Our target is 2-C-methyl-D-erythritol 2,4-cyclodiphosphate synthase, a bacterial enzyme of isoprenoid precursor synthesis. The site is mostly loops, with a little helix, and the binder is a nanobody. The structures and binding effects you will meet are predictions, not measurements.

Here is the target: MKIRVGHGYDVHRWGSDKPLILGGVEIEHHQGLVAHSDGDVVLHAVTDAVLGALALGDIGQHFPDTDERYAGADSAELLSHAVSLCQEKEFKTGNIDVTIVAQAPKMAPHIDDMRSSIAQCLKTCIDNVNVKATTTEKLGFVGREEGIACHAVVLMESF

Here is the starting nanobody: QGQLVESGGGLVQPGGSLRLSCADAGDIFRFHTMAWYRQAPGKERELVARIRSTGNAKYADFVKGRFTISRDNAKSTLYLQMNSLKPEDTAMYYCARTDSDSETGSYSNYWGQGTRVTVSA

The two are predicted to dock like this:
């Protein structure tokens, strides 16, 4: 059995009127994130982690912002495509750990739904998916509520 | 640039049913949230239902239990099954695919031409 690790990191600026979608979950908030896609910074980080684990580059190489086909696209479908590329190489998800770095809104009420959504995209059990959130104690751009960041670490396993 | 083409509208008695279809001629259907909106004369367009690429759906409060949104990604087709129709459901029904304003990053919609539904009392 071969094992590969991937890491994804993504940041989006606050300041749009679109719905806030994180980890596939729509969250009530007074503003959304600025993005070419649906702005789901969590699924973008997960996508980058999956691609990175198999040395397939990053989300921008596969889904360029200059491609009008992906304007407004669902990040869940982008992730599903990345997963299909891994399956073609005979790799599946082992486990994933996700850290959302945000001052607001509170993530705790939405964590289990995010875990379920991510597990569905990765075609794995919810027990293999962890999501957690932290503030930066009001330091830096996250603490000033200028944007939100996400880290994802994935283990991919050969069949 | 695919066109969205709605069909299935028409005249129906109260309590009746209609199934709306929306065919997307392009090749990007599977990547996008799709939605049905409606607009009665003199009113603004309002969301009826939306469905994400994964199949997760949300409905406006006025729909609860009467309409079902679905999608067939292989056929690039969106559906709205409308049951227990009321005169208040009379409107032009529009298919929408999510888009984004490239300059602002704001959500926008790509719209179909619409199909008319008339529920006569």
């Amino acid at each position: 059995m071969k094992i590969r690790v991937g890491h994804g990191y993504d940041v989006h600026r606050w300041g749009s009127d679109k719905p806030l979608i994180l980890g596939g979950v729509e969250i009530e908030h007074h503003q959304g994130l600025v993005a070419h896609s649906d702005g789901d910074v969590v699924l973008h980080a997960v996508t980058d982690a999956v691609l990175g684990a198999l040395a397939l580059g990053d989300i921008g190489q596969h889904f360029p912002d200059t491609d009008e086909r992906y304007a407004g696209a669902d990040s869940a479908e982008l992730l599903s495509h990345a997963v299909s590329l891994c399956q073609e190489k005979e790799f599946k998800t082992g486990n994933i750990d996700v850290t959302i770095v945000a001052q607001a809104p509170k993530m705790a009420p939405h964590i289990d739904d995010m875990r379920s959504s991510i597990a569905q995209c990765l075609k794995t059990c919810i027990d293999n998916v962890n999501v957690k959130a932290t503030t930066t104690e009001k330091l830096g751009f996250v603490g000033r509520e200028e944007g939100i960041a996400c880290h994802a670490v994935v283990l991919m396993e050969s069949f | 640039q695919g066109q969205l083409v709605e069909s299935g509208g028409g005249l129906v008695q109260p309590g009746g049913s209609l199934r709306l279809s929306c065919a997307d001629a392009g090749d990007i259907f599977r990547f996008h949230t799709m939605a049905w909106y409606r607009q009665a004369p003199g009113k603004e367009r309002e969301l009826v239902a939306r469905i994400r690429s994964t199949g997760n759906a949300k409905y406006a409060d006025f729909v609860k239990g009467r309409f079902t949104i679905s999608r067939d990604n292989a056929k690039s087709t969106l559906y709205l099954q409308m049951n227990s129709l009321k005169p208040e459901d009379t409107a032009m029904y529009y298919c929408a695919r999510t888009d984004s304003d490239s300059e602002t990053g704001s959500y926008s919609n790509y719209w179909g031409q619409g199909t008319r539904v008339t529920v006569s009392a």

Numbering runs sequentially along each chain. Edits are always in the binder, and each mutant is built from and compared with the best design so far, the reference.

We begin with I to W at position 28, H to V at 32 and T to M at 104. I28 and H32 touch the target's R69, H32 also meets its A73, and T104 grazes its V34. The predicted grip loosens, and we keep the starting design. No reliable pose emerges to explain why.

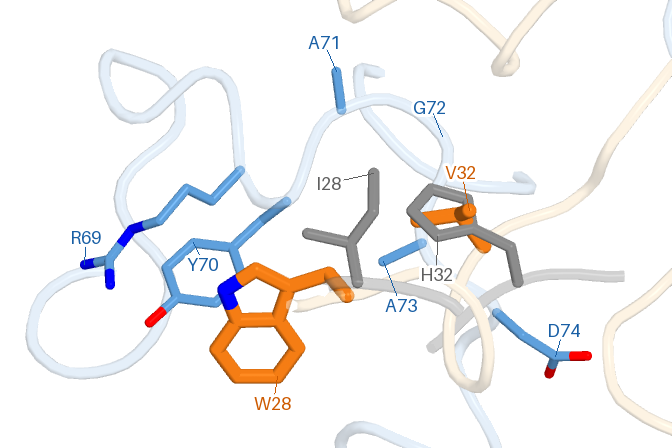
I to W at 28 and H to V at 32 near target R69 and A73, with old side chains gray, new ones orange and target residues blue. In every panel, a dashed line is a polar contact in that particular model; the discussion ignores those that don't recur across predictions.

Next comes F to L at position 31. F31 lies against the target's Y70 and E77 and hydrogen-bonds, backbone to backbone, with its D74. Predicted binding is far better, making this the reference. Leucine keeps those contacts, and the binder's S53 gains a hydrogen bond to target E77. Perhaps the smaller side chain lets the surfaces settle together.

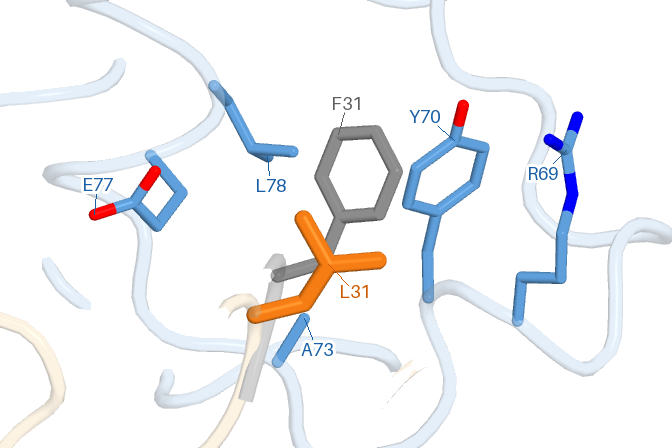
F to L at 31, near target Y70 and E77.

Now take R to F at position 30, T to D at 98 and N to Y at 109. R30 forms a salt bridge with target E77, T98 hydrogen-bonds to the backbone of target G72, and N109 has no steady partner. The computed effect is strongly detrimental. The pose is uncertain, though losing those polar links may contribute.

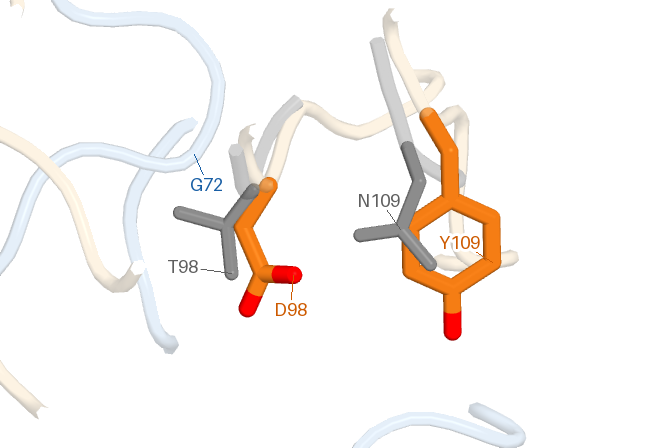
T to D at 98 and N to Y at 109, with target G72.

Consider L to F at position 31, R to K at 50 and Y to E at 107. L31 touches target Y70 and E77, R50 pairs with target E26, and Y107 lies along target D17 to P19. The bottom line is much poorer predicted binding. With no dependable pose, we can only suspect that restoring phenylalanine is part of the cost.

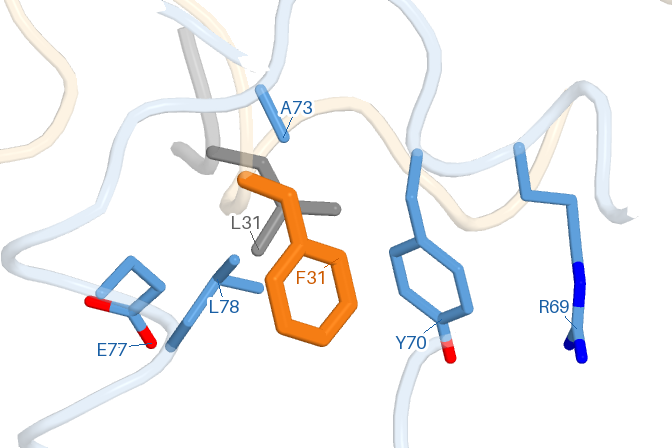
L to F at 31, near target Y70 and E77.

Try I to V at position 28, S to R at 106 and N to Y at 109. I28 rests on target R69, S106 brushes target D17 and K18, and N109 makes no lasting contact. The trio seems to enhance predicted affinity and becomes the reference. V28 still meets R69, R106 grazes target A35 and H36, and Y109 stays free, so these contacts hardly explain the gain.

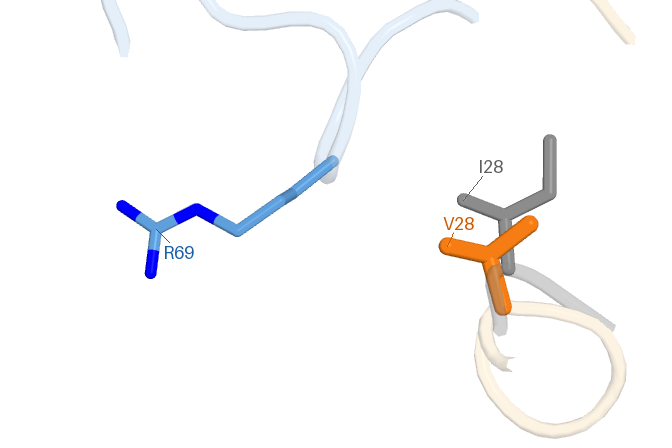
I to V at 28, beside target R69.

Then come T to Q at position 33, R to Y at 52, S to M at 100 and Y to H at 107. On the target, T33 hydrogen-bonds to D74, R52 bridges D38 and D74, S100 touches A71, and Y107 covers K18, S37, D38 and G72. The set appears very harmful to modelled binding. No pose is trustworthy, but the target's aspartates plausibly lose their partners.

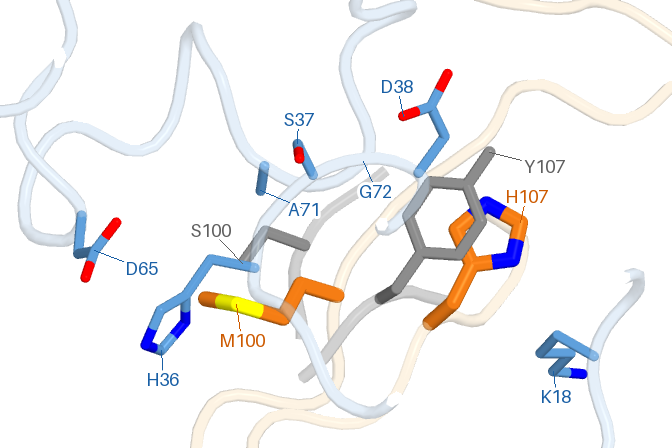
Y to H at 107 and S to M at 100, near target D38 and A71.

The binder is next altered by V to D at position 28, R to K at 50, K to Y at 58 and Y to G at 107. V28 touches target R69, R50 and K58 meet target E26, and Y107 covers the target loop around D38. Its predicted grip loosens sharply. The placement is unclear, though glycine cannot supply a ring's packing.

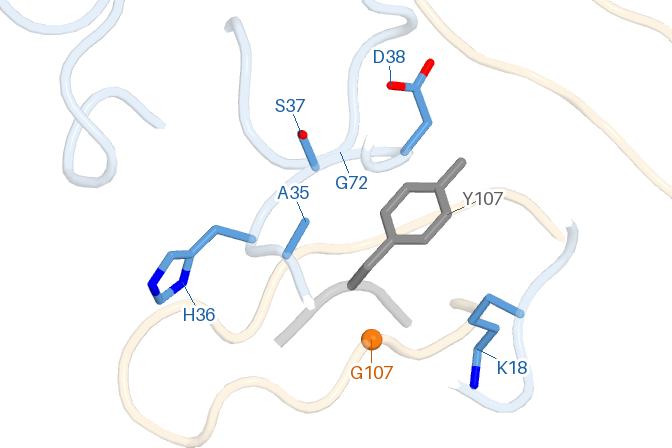
Y to G at 107, overlaid on the reference pose near target S37 and D38.

What about R to Y at position 52, N to D at 56 and R to H at 106? R52 pairs with target D38 and D74 and leans on target I21, while the others make glancing contacts. Computed binding is far worse than the reference's. Y52 keeps I21 and hydrogen-bonds to target E26, D56 has no steady partner, and H106 only skims the surface. The lost salt bridges are the likely cause, since neutral tyrosine cannot offset the aspartates' charge.

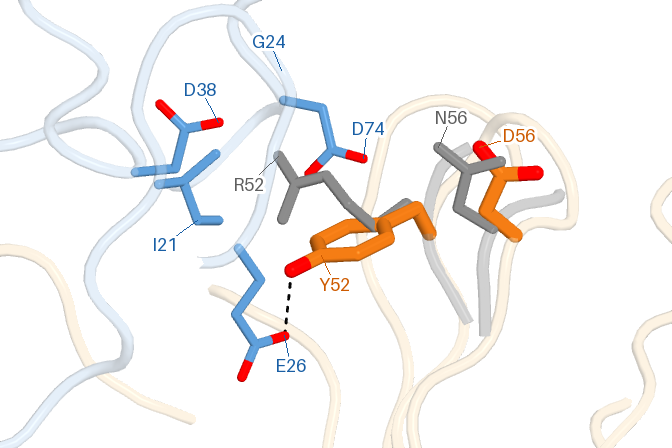
R to Y at 52 and N to D at 56, near target E26, D38 and D74.

Here we have S to R at position 53, G to K at 105, R to L at 106 and S to F at 108. S53 hydrogen-bonds to target D74 and E77, G105's backbone bonds to target H36, and the others touch lightly. The predicted effect is strongly unfavorable, with no settled pose. Arginine may be too bulky for serine's place, despite the nearby acids.

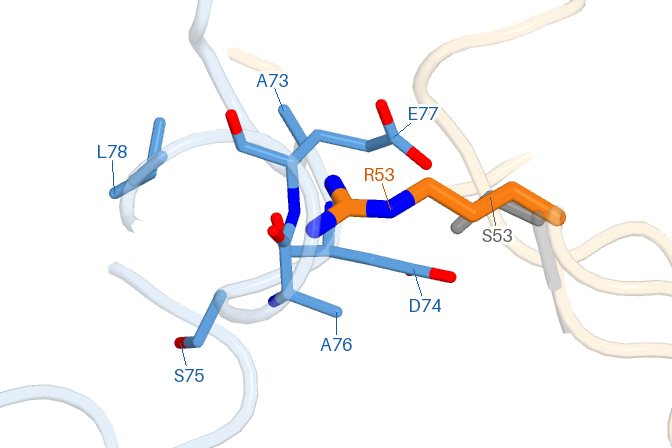
S to R at 53, overlaid on the reference pose near target D74 and E77.

Another mutant carries V to F at position 28, R to D at 50, S to T at 53 and R to I at 106. On the target, V28 meets R69, R50 meets P19 and E26, S53 engages D74 and E77, and R106 skims A35 and H36. The upshot is much poorer predicted binding. F28 adds packing on target E68, but D50 puts negative charge beside E26, and T53 keeps D74 while losing E77. Repulsion and the lost bond probably outweigh the extra packing.

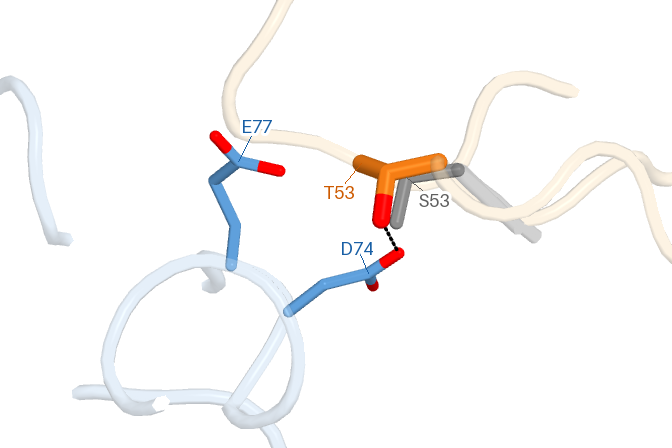
S to T at 53, beside target D74 and E77.

Now we have L to F at position 31, D to E at 99, Y to E at 107 and Y to D at 109. L31 meets target Y70 and E77, D99 grazes target A71 and G72, Y107 covers the target's D38 loop, and Y109 is free. These edits seem to diminish predicted affinity greatly. The pose shifts: F31 adds target L78, but E107 has no steady contact and the binder's S53 lets go of E77. Both losses plausibly matter.

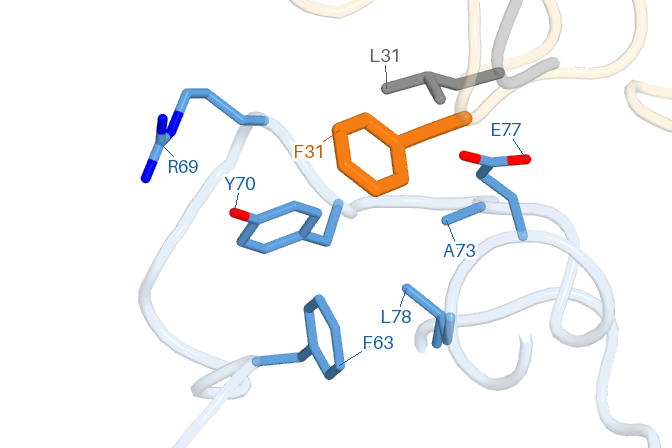
L to F at 31, near target Y70, E77 and L78.

Take R to P at position 30, K to F at 58 and T to I at 98. The old residues engage target E77, E26 and G72, respectively. The combination appears highly detrimental to computed binding. There is no convincing pose, but these nonpolar replacements can make neither R30's salt bridge nor T98's side-chain hydrogen bond.

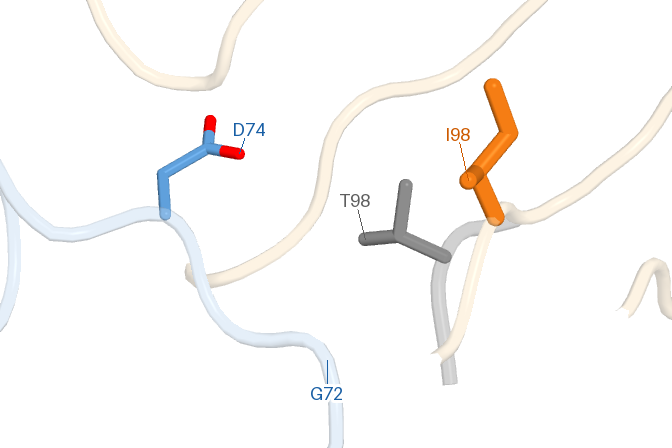
T to I at 98, near target G72 and D74.

Next are S to K at position 53, R to Y at 106 and Y to Q at 107. S53 bonds to target D74 and E77, R106 brushes target H36, and Y107 lies over target S37 and D38. The modelled grip is much looser, and the pose is unresolved. As with arginine, a long side chain at 53 may not fit.

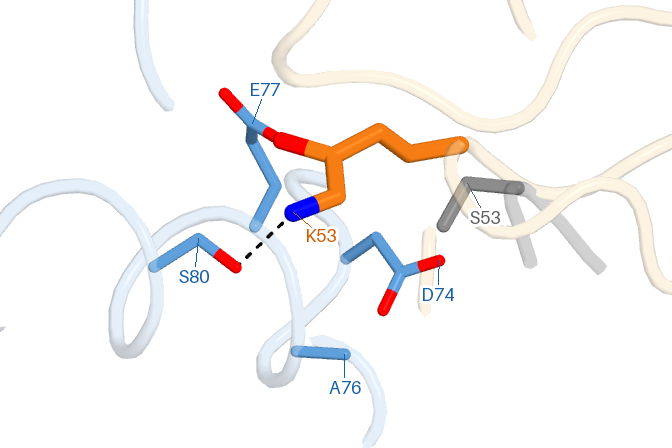
S to K at 53, near target D74 and E77.

Consider N to V at position 56, D to Q at 99, S to V at 100 and S to E at 108. S100 rests on target A71, while N56 grazes target G24, D99 target A71 and G72, and S108 target K18. Predicted binding is better, and this mutant becomes the reference. V100 keeps A71, and the other new residues touch little or nothing. The binder's K58 gains a salt bridge to target E28, and its Y107 trades target K18 for H36. Valine may suit the nonpolar alanine, but no single edit can take credit.

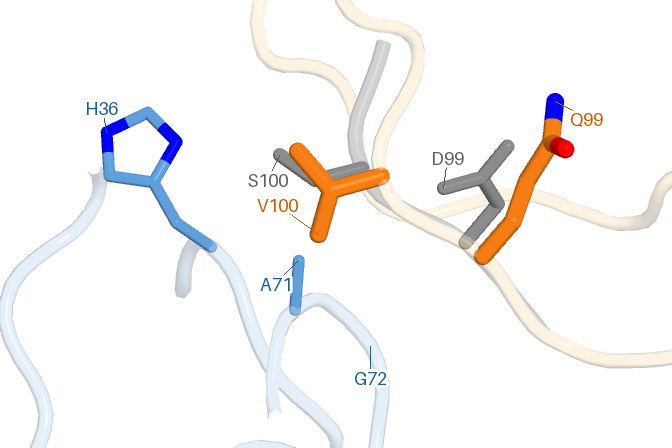
S to V at 100 and D to Q at 99, near target A71 and G72.

Try R to E at position 30, R to Y at 106 and Y to I at 107. R30 pairs with target E77, R106 now lacks a steady partner, and Y107 covers target H36 to D38 and G72. The expected effect on binding is strongly detrimental. Lacking a reliable pose, we can only suggest repulsion from E77 and lost ring packing.

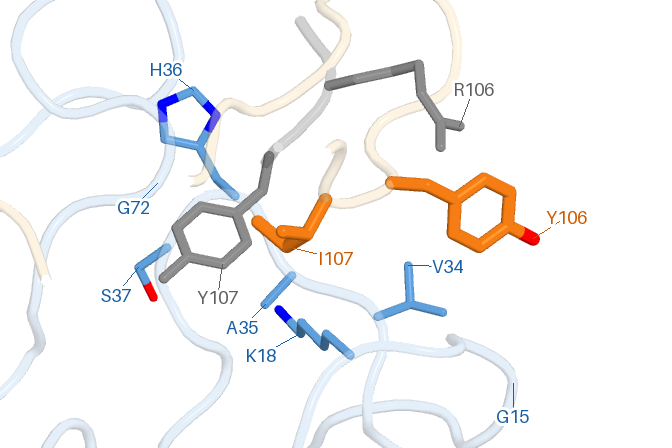
Y to I at 107 and R to Y at 106, near target H36 and S37.

Then come V to L at position 28, T to I at 33, R to T at 50 and Y to H at 107. On the target, V28 grazes R69, T33 bonds to D74, R50 pairs with E26, and Y107 covers the D38 loop. The bottom line is far poorer computed binding. The pose is unclear, though removing a hydroxyl and a positive charge beside target acids probably hurts.

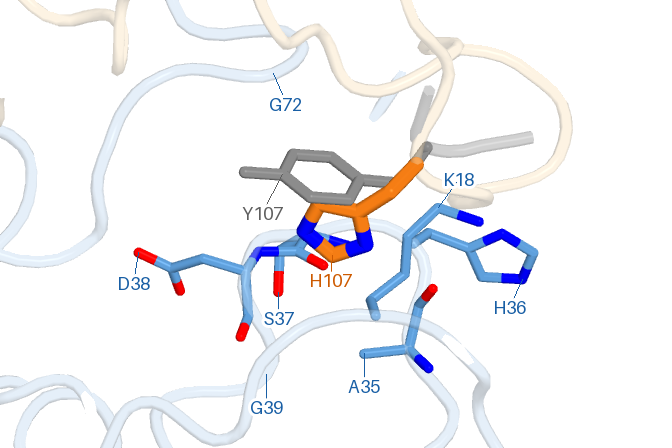
Y to H at 107, overlaid on the reference pose near target H36 and D38.

Now take R to H at position 30, T to N at 33, S to A at 53 and Y to L at 107. R30, T33 and S53 between them hold target D74 and E77, while Y107 lies over target H36 to D38. These edits seem to cut predicted affinity sharply. No firm pose emerges, and a disrupted polar network is one possible reason.

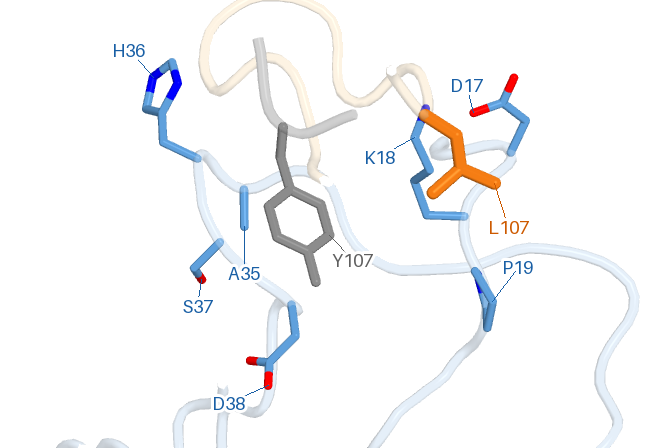
Y to L at 107, overlaid on the reference pose near target H36 and D38.

The best design, then, carries F to L at position 31, followed by the group giving V28, R106 and Y109, and the group giving V56, Q99, V100 and E108. It is predicted to bind far better than the start, with a confidently modelled interface.

Here is its sequence: QGQLVESGGGLVQPGGSLRLSCADAGDVFRLHTMAWYRQAPGKERELVARIRSTGVAKYADFVKGRFTISRDNAKSTLYLQMNSLKPEDTAMYYCARTQVDSETGRYEYYWGQGTRVTVSA

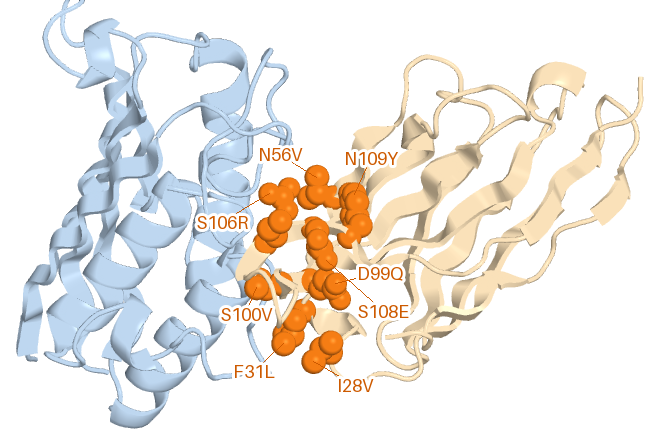
The final complex, with the target pale blue, the binder pale orange and side chains that differ from the start as orange spheres.

So what does this target want? The predictions favor positive side chains facing its acids: binder R30 at target E77, R50 at E26, R52 at D38 and D74, and K58 at E28. They favor small hydroxyl residues for close hydrogen bonds, with binder T33 and S53 at target D74 and T98 at the target's G72 backbone. For packing, they favor leucine over phenylalanine at 31, the only preference isolated by a single edit, along with a compact residue at 100 and tyrosine at 107.

They argue against an acid at binder position 30 or 50, a neutral residue at 52, bulk at 53 and replacing the tyrosine at 107. Every mutant with such an edit is predicted to bind far worse, though each carries other edits too, so the individual warnings remain inferences.